# Reshaping a nanobody against thioredoxin

Our target is thioredoxin: MSVTELTDATFDEQISGTEGVTVVDFWAPWCGPCRMVAPVIEELAAEYAGQVHFAKVNVDENQQVAGAFGIRSIPTIGFFKDGEPIGSVVGAYPKEALQQVIEQVRTGEADAA

Our starting nanobody, numbered sequentially rather than by an antibody scheme, is: QVQLVESGGGLVQAGGSLTLSCVASGRTSSINAMGWFRQAPGKEREFVAAILRVGDLTNYADSVKGRFTISRDDAKNTVYLQMNSLKPEETAVYYCAASRLLWNDDNAEYYDYWGQGTQVTVSS

Here is the predicted structure of the unmutated complex.
């Protein structure tokens, strides 16, 4: 319910079928900083339930998805709106920093002064 | 629509410091990320650092982490790269880049606008 695991087989269908914002955690088991990001993603998923979708992709097991989005460093947090990629941030960030990005993506602020 | 102009390049001794600036003009309200790439003679362009406008989220290439600092002044539409403890292998043309989207990523394809570059030469 909170954070959906996506794979090479399910990514396109689930992302294209999702209205609104989806936040995707690109991670791998060997990645220490990814383990610090995971609980932050879980907290945000709970707080944004019903408003923003959260997912994760293990890049070791899902190289087609990782390749399609040029994932070279992890953790990478990808942002999608109505099925379209609109941004990503590379690195482990505190909850409040990620929340600021999520809010900008939610509002569609491309023309902000 | 957006122009990027780098400055601050030059000749510096190994171990020295240099600050690069990049001023954006034009439709700057559409810019959500800015960063730096560099290209040494005979090498591929490589990522150096980037910063998002939202939250000042930064990303650095491993080779510069701890020595280089990227920062921005939103009022001046300017991004800075402070380079400390410079090494001769960091001799390159440094390019400013900007994206309309929320990228602090190391993939050059994600950046919409590019400056002309400024030469940095680190002598031994």
């Amino acid at each position: 319910m909170s954070v959906t695991e996506l794979t090479d087989a399910t990514f396109d269908e689930q992302i294209s079928g999702t209205e609104g914002v989806t936040v995707v955690d690109f991670w791998a088991p060997w990645c220490g900083p990814c383990r610090m990001v995971a609980p932050v993603i879980e907290e945000l998923a709970a707080e944004y339930a019903g408003q923003v979708h959260f997912a994760k992709v293990n890049v070791d097991e899902n190289q087609q998805v990782a390749g399609a989005f040029g994932i070279r460093s992890i953790p990478t947090i990808g942002f999608f709106k109505d099925g379209e990629p609109i941004g990503s941030v590379v690195g482990a960030y505190p909850k409040e920093a990620l929340q600021q990005v999520i809010e900008q993506v939610r509002t569609g602020e491309a023309d902000a002064a | 629509q957006v122009q990027l102009v780098e400055s601050g390049g030059g000749l510096v001794q190994a171990g020295g410091s240099l600050t690069l600036s990049c001023v954006a003009s034009g439709r700057t309200s559409s810019i959500n990320a800015m960063g730096w790439f560099r290209q040494a003679p005979g090498k591929e362009r490589e990522f150096v650092a980037a910063i998002l406008r939202v939250g000042d989220l930064t990303n650095y290439a491993d080779s510069v982490k701890g020595r280089f600092t990227i920062s921005r002044d939103d009022a001046k539409n300017t991004v800075y790269l402070q380079m400390n403890s410079l090494k001769p292998e960091e001799t390159a043309v440094y390019y400013c880049a900007a994206s309309r989207l929320l990228w602090n990523d190391d993939n050059a394809e994600y950046y919409d606008y590019w400056g002309q570059g400024t030469q940095v030469t680190v002598s031994s």

Every structure and binding outcome here comes from a computational prediction, and none from an experiment.

## 1. Glycine in place of Leu101

We begin in the binder's CDR3 loop, with glycine in place of Leu101, which rests against target Ile86. This is predicted to strengthen binding, so the mutant becomes our template, the design that we build on and compare against. Gly101 only grazes target Ile86 and Asp111, but the neighbouring Leu102 now reaches target Ala110. Perhaps the more flexible backbone lets the loop settle better.

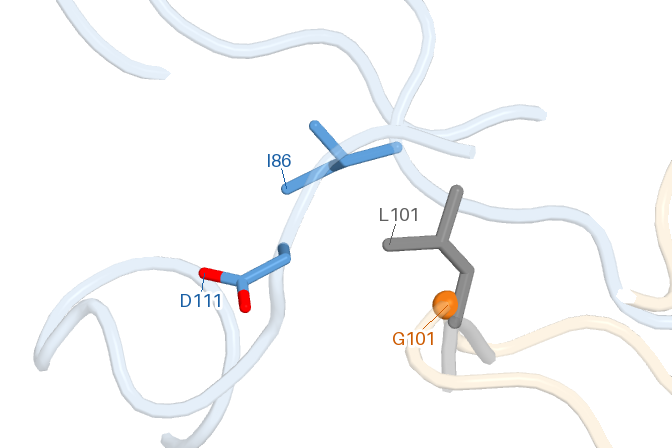
Glycine in place of Leu101, with the old residue gray, the new one orange, and target Ile86 and Asp111 blue. Only one of the repeated predictions is pictured each time, with dashes for its possible hydrogen bonds; the text follows the consensus of the predictions, so the two can differ.

## 2. Aspartate in place of Asn59

Over in CDR2, we put aspartate in place of Asn59, which touches target Val90. Predicted binding weakens, and we keep the template. The mutant has no reliable pose to inspect, but a negative charge may be costly beside a nonpolar valine.

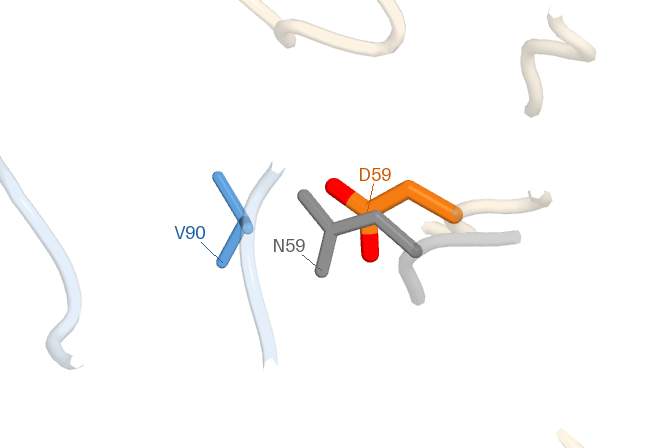
Aspartate in place of Asn59, with target Val90.

## 3. Tyrosine in place of Asp105

Binder Asp105 hydrogen-bonds to target Ser88. What about tyrosine in its place? Binding is predicted to weaken sharply, and the substitution is dropped. The complex cannot be modelled with confidence; plausibly, the bulky ring cannot reproduce a short polar contact.

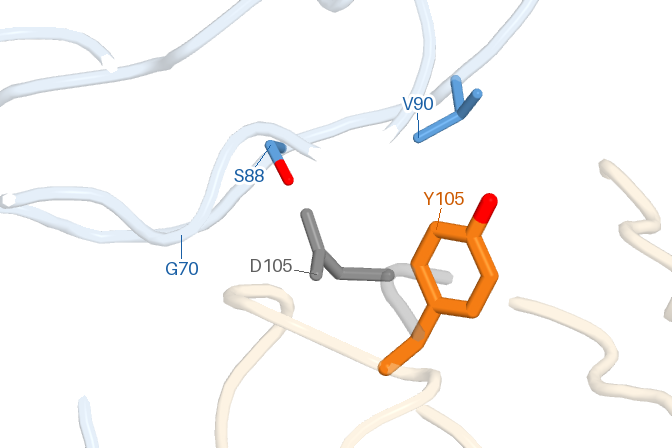
Tyrosine in place of Asp105, with target Gly70, Ser88 and Val90.

## 4. Proline in place of Trp103, leucine in place of Asn104

Here proline replaces Trp103, which lies along target Pro85 through Ser88. Leucine replaces Asn104, which touches target Val89 and hydrogen-bonds to Tyr93 and the backbones of Ser88 and Val90. Together they greatly weaken predicted binding, so neither stays. The pose is uncertain. Losing a broad ring or a polar amide could each be responsible.

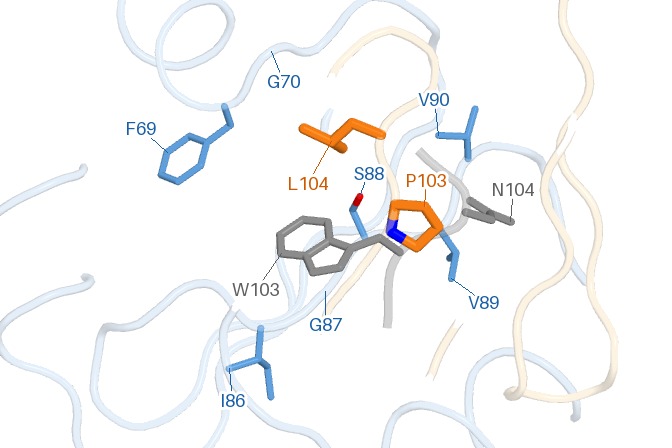
Proline and leucine in place of Trp103 and Asn104, overlaid on the template's pose by target Ile86 through Val90.

## 5. Phenylalanine in place of Leu57

Now we try phenylalanine in place of Leu57, which nestles against target Val89, Tyr93 and Ala97. The prediction is weaker binding, and leucine stays. The ring additionally reaches target Leu98 and Val101, but binder Asn104 loses its hydrogen bond to target Tyr93. Extra bulk seems to disturb the polar contact next door.

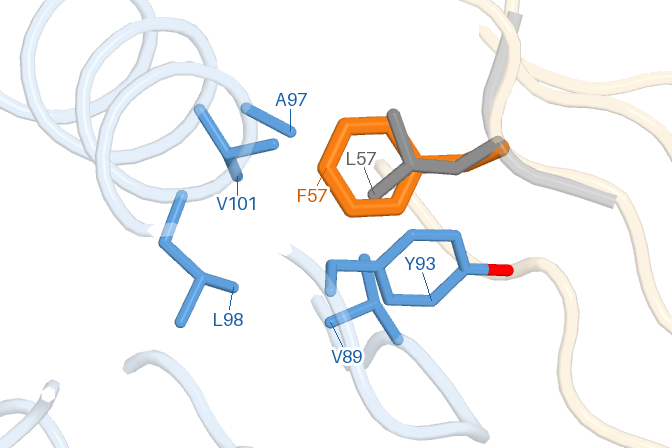
Phenylalanine in place of Leu57, with target Val89, Tyr93, Ala97, Leu98 and Val101.

## 6. Proline in place of Leu102

Binder Leu102 pairs its backbone with target Ile86 and Ser88 and touches Ala110. Proline in its place is predicted to strengthen binding, giving us a new template. Pro102 meets target Val101 and Gln104, and binder Trp103 gains target Phe79, although some CDR2 contacts go. Proline has no backbone NH to donate, but its rigidity may hold the loop in a useful shape.

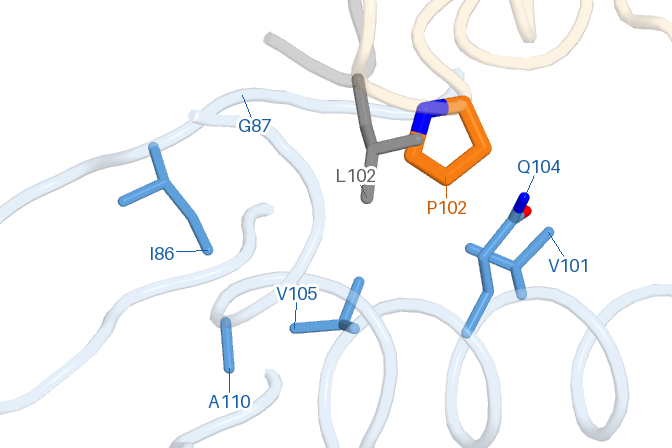
Proline in place of Leu102, with target Ile86, Val101, Gln104 and Ala110.

## 7. Glutamine in place of Asn104

Next comes glutamine in place of Asn104, which contacts target Val89 and Val90 and hydrogen-bonds to Tyr93 and the Val90 backbone. Predicted binding weakens steeply, leaving the template unchanged. No dependable pose emerges. The extra methylene may be hard to accommodate in this template's loop.

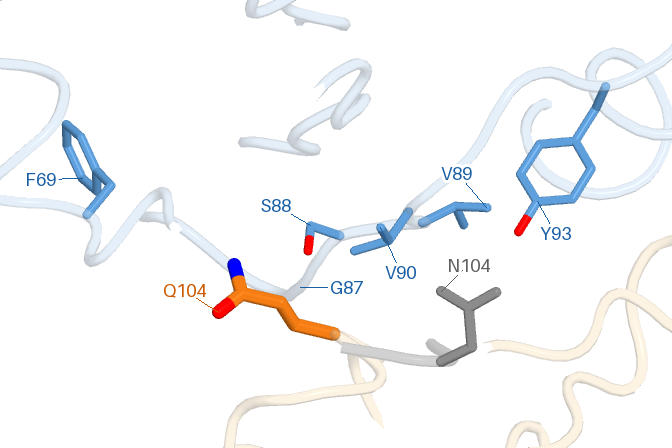
Glutamine in place of Asn104, overlaid on the template's pose by target Ser88, Val89, Val90 and Tyr93.

## 8. Isoleucine in place of Asn59 and Asn104

Both of these binder asparagines touch target Val90, and Asn104 hydrogen-bonds to its backbone and to Tyr93. With isoleucine in place of each, binding is predicted to be far weaker, and we discard the mutant. We have no trustworthy structure, but isoleucine's side chain cannot hydrogen-bond, which is one likely cost.

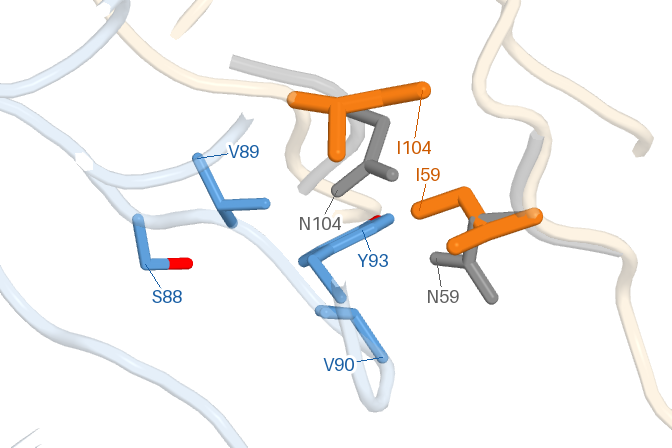
Isoleucine in place of Asn59 and Asn104, overlaid on the template's pose by target Ser88, Val89, Val90 and Tyr93.

## 9. Asparagine in place of Val54, methionine in place of Asn59

In CDR2, asparagine replaces Val54, which leans on Ala97 and Gln100 in a target helix, while methionine replaces Asn59 beside target Val90. The pair weakens predicted binding severely and is left behind. With the binder's placement uncertain, we can only suspect lost nonpolar contact at 54, crowding at 59, or both.

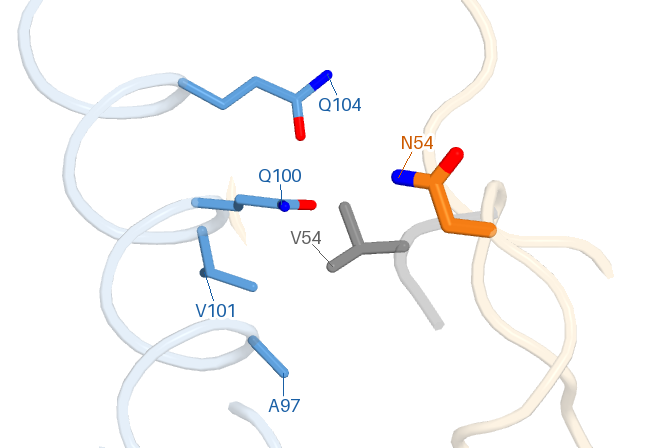
Asparagine in place of Val54, overlaid on the template's pose by target Ala97, Gln100, Val101 and Gln104.

## 10. Arginine in place of Tyr110, glutamate in place of Asp112

Late in CDR3, arginine replaces Tyr110, which lies against target Ile86 and Gly87, and glutamate replaces Asp112, which has no lasting target contact. Predicted binding strengthens, and both join the template. Arg110 finds no steady partner, Glu112 just brushes target Ala113, and binder Pro102 gains target Ala110. These contacts do little to explain the gain.

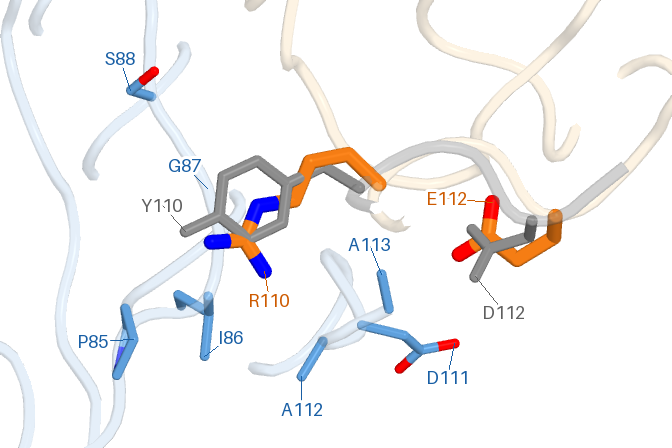
Arginine and glutamate in place of Tyr110 and Asp112, with target Pro85 through Ser88 and Asp111 through Ala113.

## 11. Glycine in place of Arg110

What happens with glycine in place of Arg110, which has no consistent hold on the target? It is predicted to weaken binding, so arginine remains. Glycine makes no stable contact either. The contacts offer no answer, though the loop may become too loose.

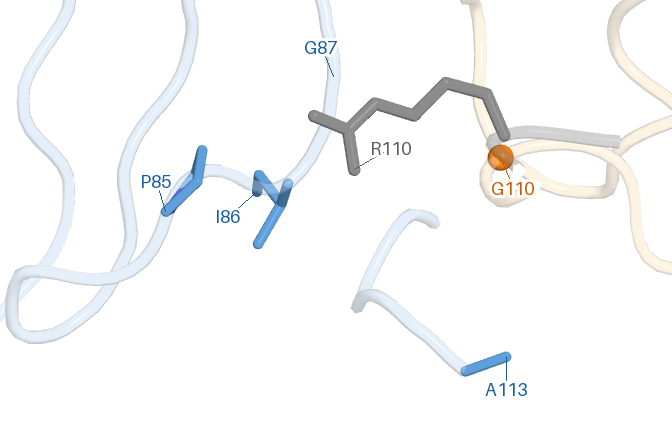
Glycine in place of Arg110, with target Pro85, Ile86, Gly87 and Ala113.

## 12. Glutamine in place of Asn104

We return to glutamine in place of Asn104, which now touches target Val89 and hydrogen-bonds to Tyr93 and the backbones of Ser88 and Val90. Binding is predicted to strengthen, and we adopt the mutant. Glutamine preserves these contacts. Binder Leu52 gains target Val101, binder Asp105 gains target Val90, and binder Asp106 trades a salt bridge with target Arg72 for a hydrogen bond to Ser73. Only Arg110 and Glu112 distinguish this from mutant 7, so room for the longer amide seems to depend on the rest of the loop.

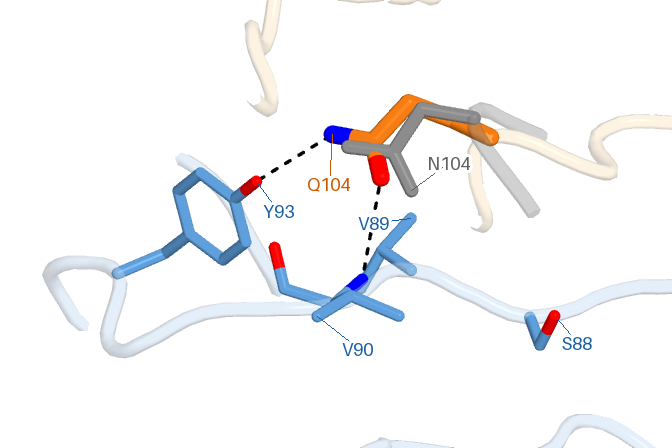
Glutamine in place of Asn104, with target Ser88, Val89, Val90 and Tyr93.

## 13. Isoleucine in place of Leu57

Binder Leu57 currently sits against target Tyr93 and Ala97. Isoleucine in its place weakens predicted binding, and the template stands. It touches target Val89 and Tyr93 but leaves Ala97, and among other shifts binder Asp105 loses its hydrogen bond to target Ser88. Branching closer to the backbone may fit this patch less well.

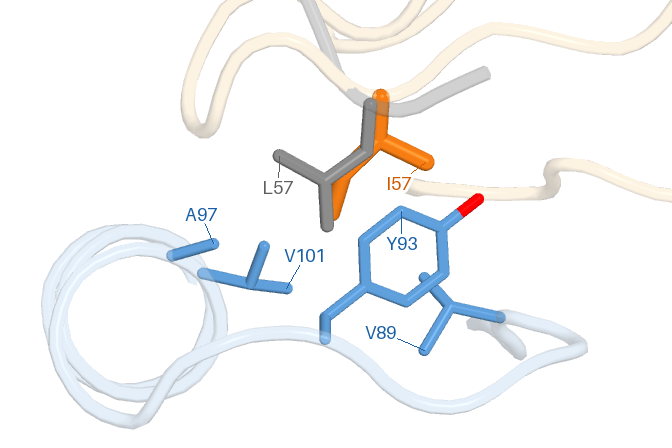
Isoleucine in place of Leu57, with target Val89, Tyr93, Ala97 and Val101.

## 14. Valine in place of Leu57, threonine in place of Pro102

Valine replaces Leu57 beside target Tyr93 and Ala97. Threonine replaces Pro102, which now touches target Gly87 and Ala110 and pairs with the Ser88 backbone. Much weaker binding is predicted, and we keep neither. Val57 shifts from target Ala97 to Val89, while Thr102 adds a backbone bond to target Ile86 and binder Trp103 loses its own hydrogen bond there. Shorter reach or lost rigidity could be to blame.

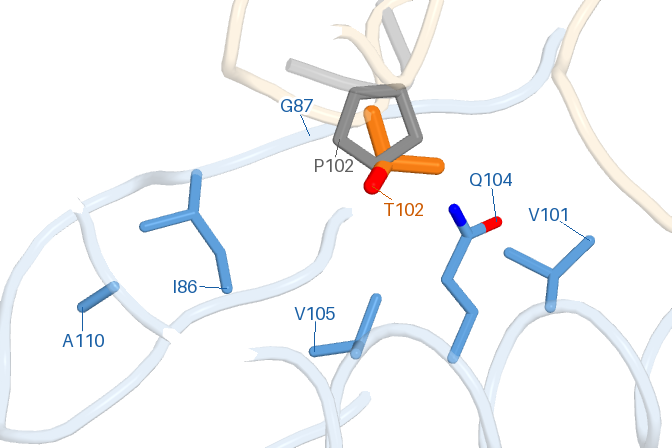
Threonine in place of Pro102, with target Ile86, Gly87, Val105 and Ala110.

## 15. Leucine in place of Asp106

Consider leucine in place of Asp106, which lies against target Arg72 and hydrogen-bonds to Ser73. This is predicted to weaken binding greatly, so aspartate stays. Leucine makes no lasting target contact, probably because a hydrocarbon offers little to this polar, positively charged stretch of loop.

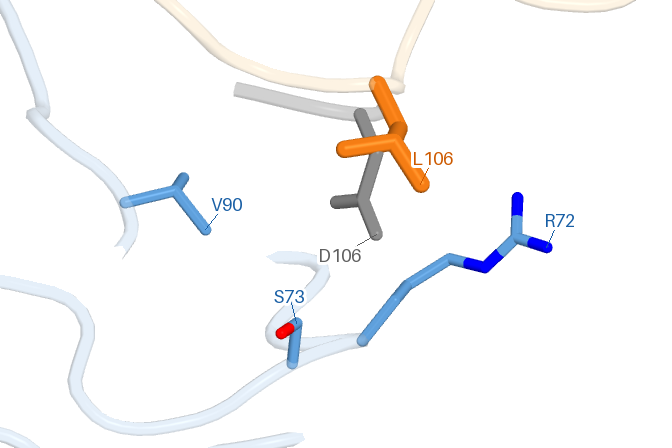
Leucine in place of Asp106, with target Arg72, Ser73 and Val90.

## 16. Phenylalanine in place of Gly55, isoleucine in place of Pro102

Phenylalanine replaces Gly55, which skims target Gln100, and isoleucine replaces Pro102 by target Gly87, Ser88 and Ala110. Predicted binding falls a long way, and the mutant is set aside. Phe55 covers target Glu96, Ala97 and Gln100, and Ile102 reaches target Gln104, yet binder Leu52, Val54 and Leu57 all lose contacts with that helix. The ring may displace its neighbours, although losing proline could matter too.

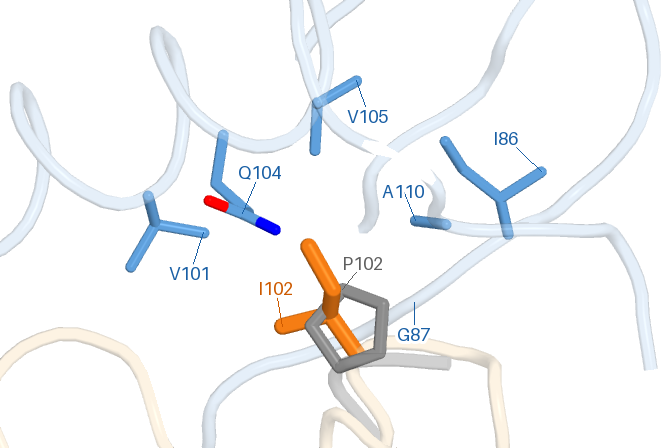
Isoleucine in place of Pro102, with target Ile86, Gly87, Gln104 and Ala110.

## 17. Threonine in place of Gly55 and Leu57

Now threonine goes in place of both Gly55, near target Gln100, and Leu57, against target Tyr93 and Ala97. The prediction is a large weakening, so we retain the template. No convincing pose is found. These branched, polar side chains might strain the CDR2 turn or suit the nonpolar patch poorly.

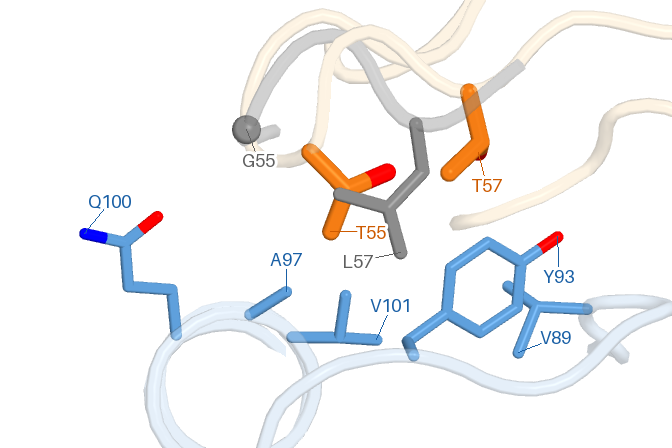
Threonine in place of Gly55 and Leu57, overlaid on the template's pose by target Tyr93, Ala97 and Gln100.

## 18. Phenylalanine in place of Leu57

We revisit phenylalanine in place of Leu57, whose partners remain target Tyr93 and Ala97. On this template it is predicted to weaken binding sharply, and it is dropped. The ring adds target Val89 and Val101, but binder Leu52 and Asn59 lose contacts, and Thr58 loses its backbone hydrogen bond to target Tyr93. Again, bulk appears to cost the neighbours.

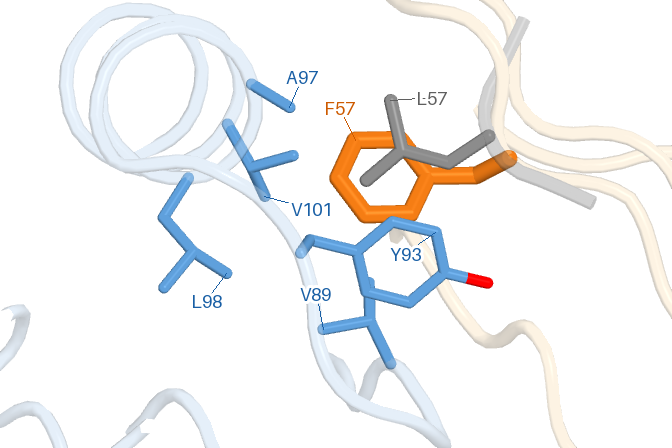
Phenylalanine in place of Leu57, with target Val89, Tyr93, Ala97, Leu98 and Val101.

## 19. Isoleucine in place of Thr58, asparagine in place of Ser99

Isoleucine replaces Thr58, whose backbone hydrogen-bonds to target Tyr93, and asparagine replaces Ser99, a CDR3 residue without a steady target partner. Together they strengthen predicted binding, and both are kept. Ile58 preserves the bond, and Asn99 still has no lasting contact. Binder Gly55 regains a backbone hydrogen bond to target Gln100, and Leu57 reaches target Val101. The benefit looks indirect, and we cannot assign it to either substitution.

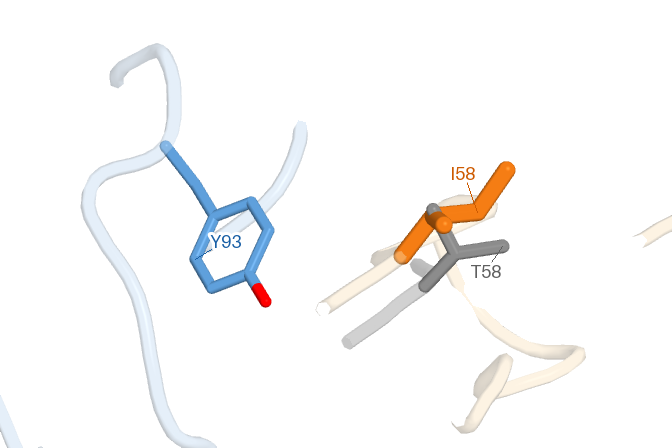
Isoleucine in place of Thr58, with target Tyr93.

## What thioredoxin asks of a binder

Mutant 19 is our best design overall: QVQLVESGGGLVQAGGSLTLSCVASGRTSSINAMGWFRQAPGKEREFVAAILRVGDLINYADSVKGRFTISRDDAKNTVYLQMNSLKPEETAVYYCAANRGPWQDDNAERYEYWGQGTQVTVSS

It carries Ile58, Asn99, Gly101, Pro102, Gln104, Arg110 and Glu112. Its interface is confidently modelled, and it is predicted to bind far more strongly than the starting nanobody.

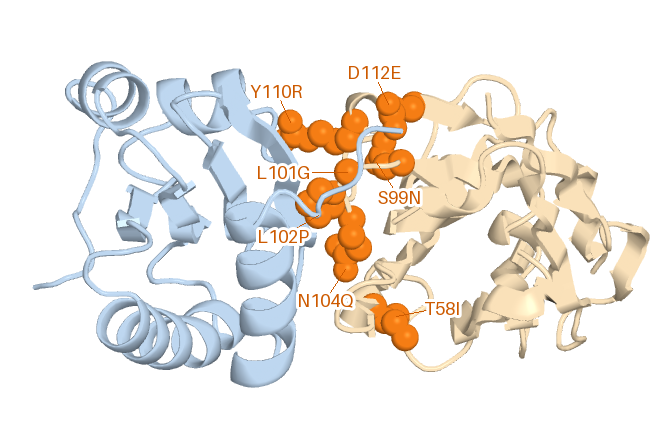
The final complex, with thioredoxin pale blue, the nanobody pale orange, and side chains that differ from the start as orange spheres.

The predictions favor a CDR3 that follows the target strand from Pro85 to Val90. On the binder, that means glycine at 101, rigid proline at 102, broad tryptophan at 103, and an amide at 104 to bond with target Val90 and Tyr93. Whether asparagine or glutamine serves better depends on the surrounding loop. Short, polar Asp105 and Asp106 suit target Ser88 and Ser73. At binder position 110, arginine is favored over glycine, and in the final model it hydrogen-bonds to the backbone of target Phe69.

In CDR2, the predictions favor modest side chains: Val54 and Gly55 against the target helix, though these were only changed alongside other residues, Leu57 between helix and strand, and neutral Asn59 by target Val90.

They argue against an aromatic ring or early branching at binder position 57, a negative charge at 59, and large nonpolar or aromatic replacements at 104 through 106. They also warn against side chains that touch more of thioredoxin while costing their neighbours their contacts.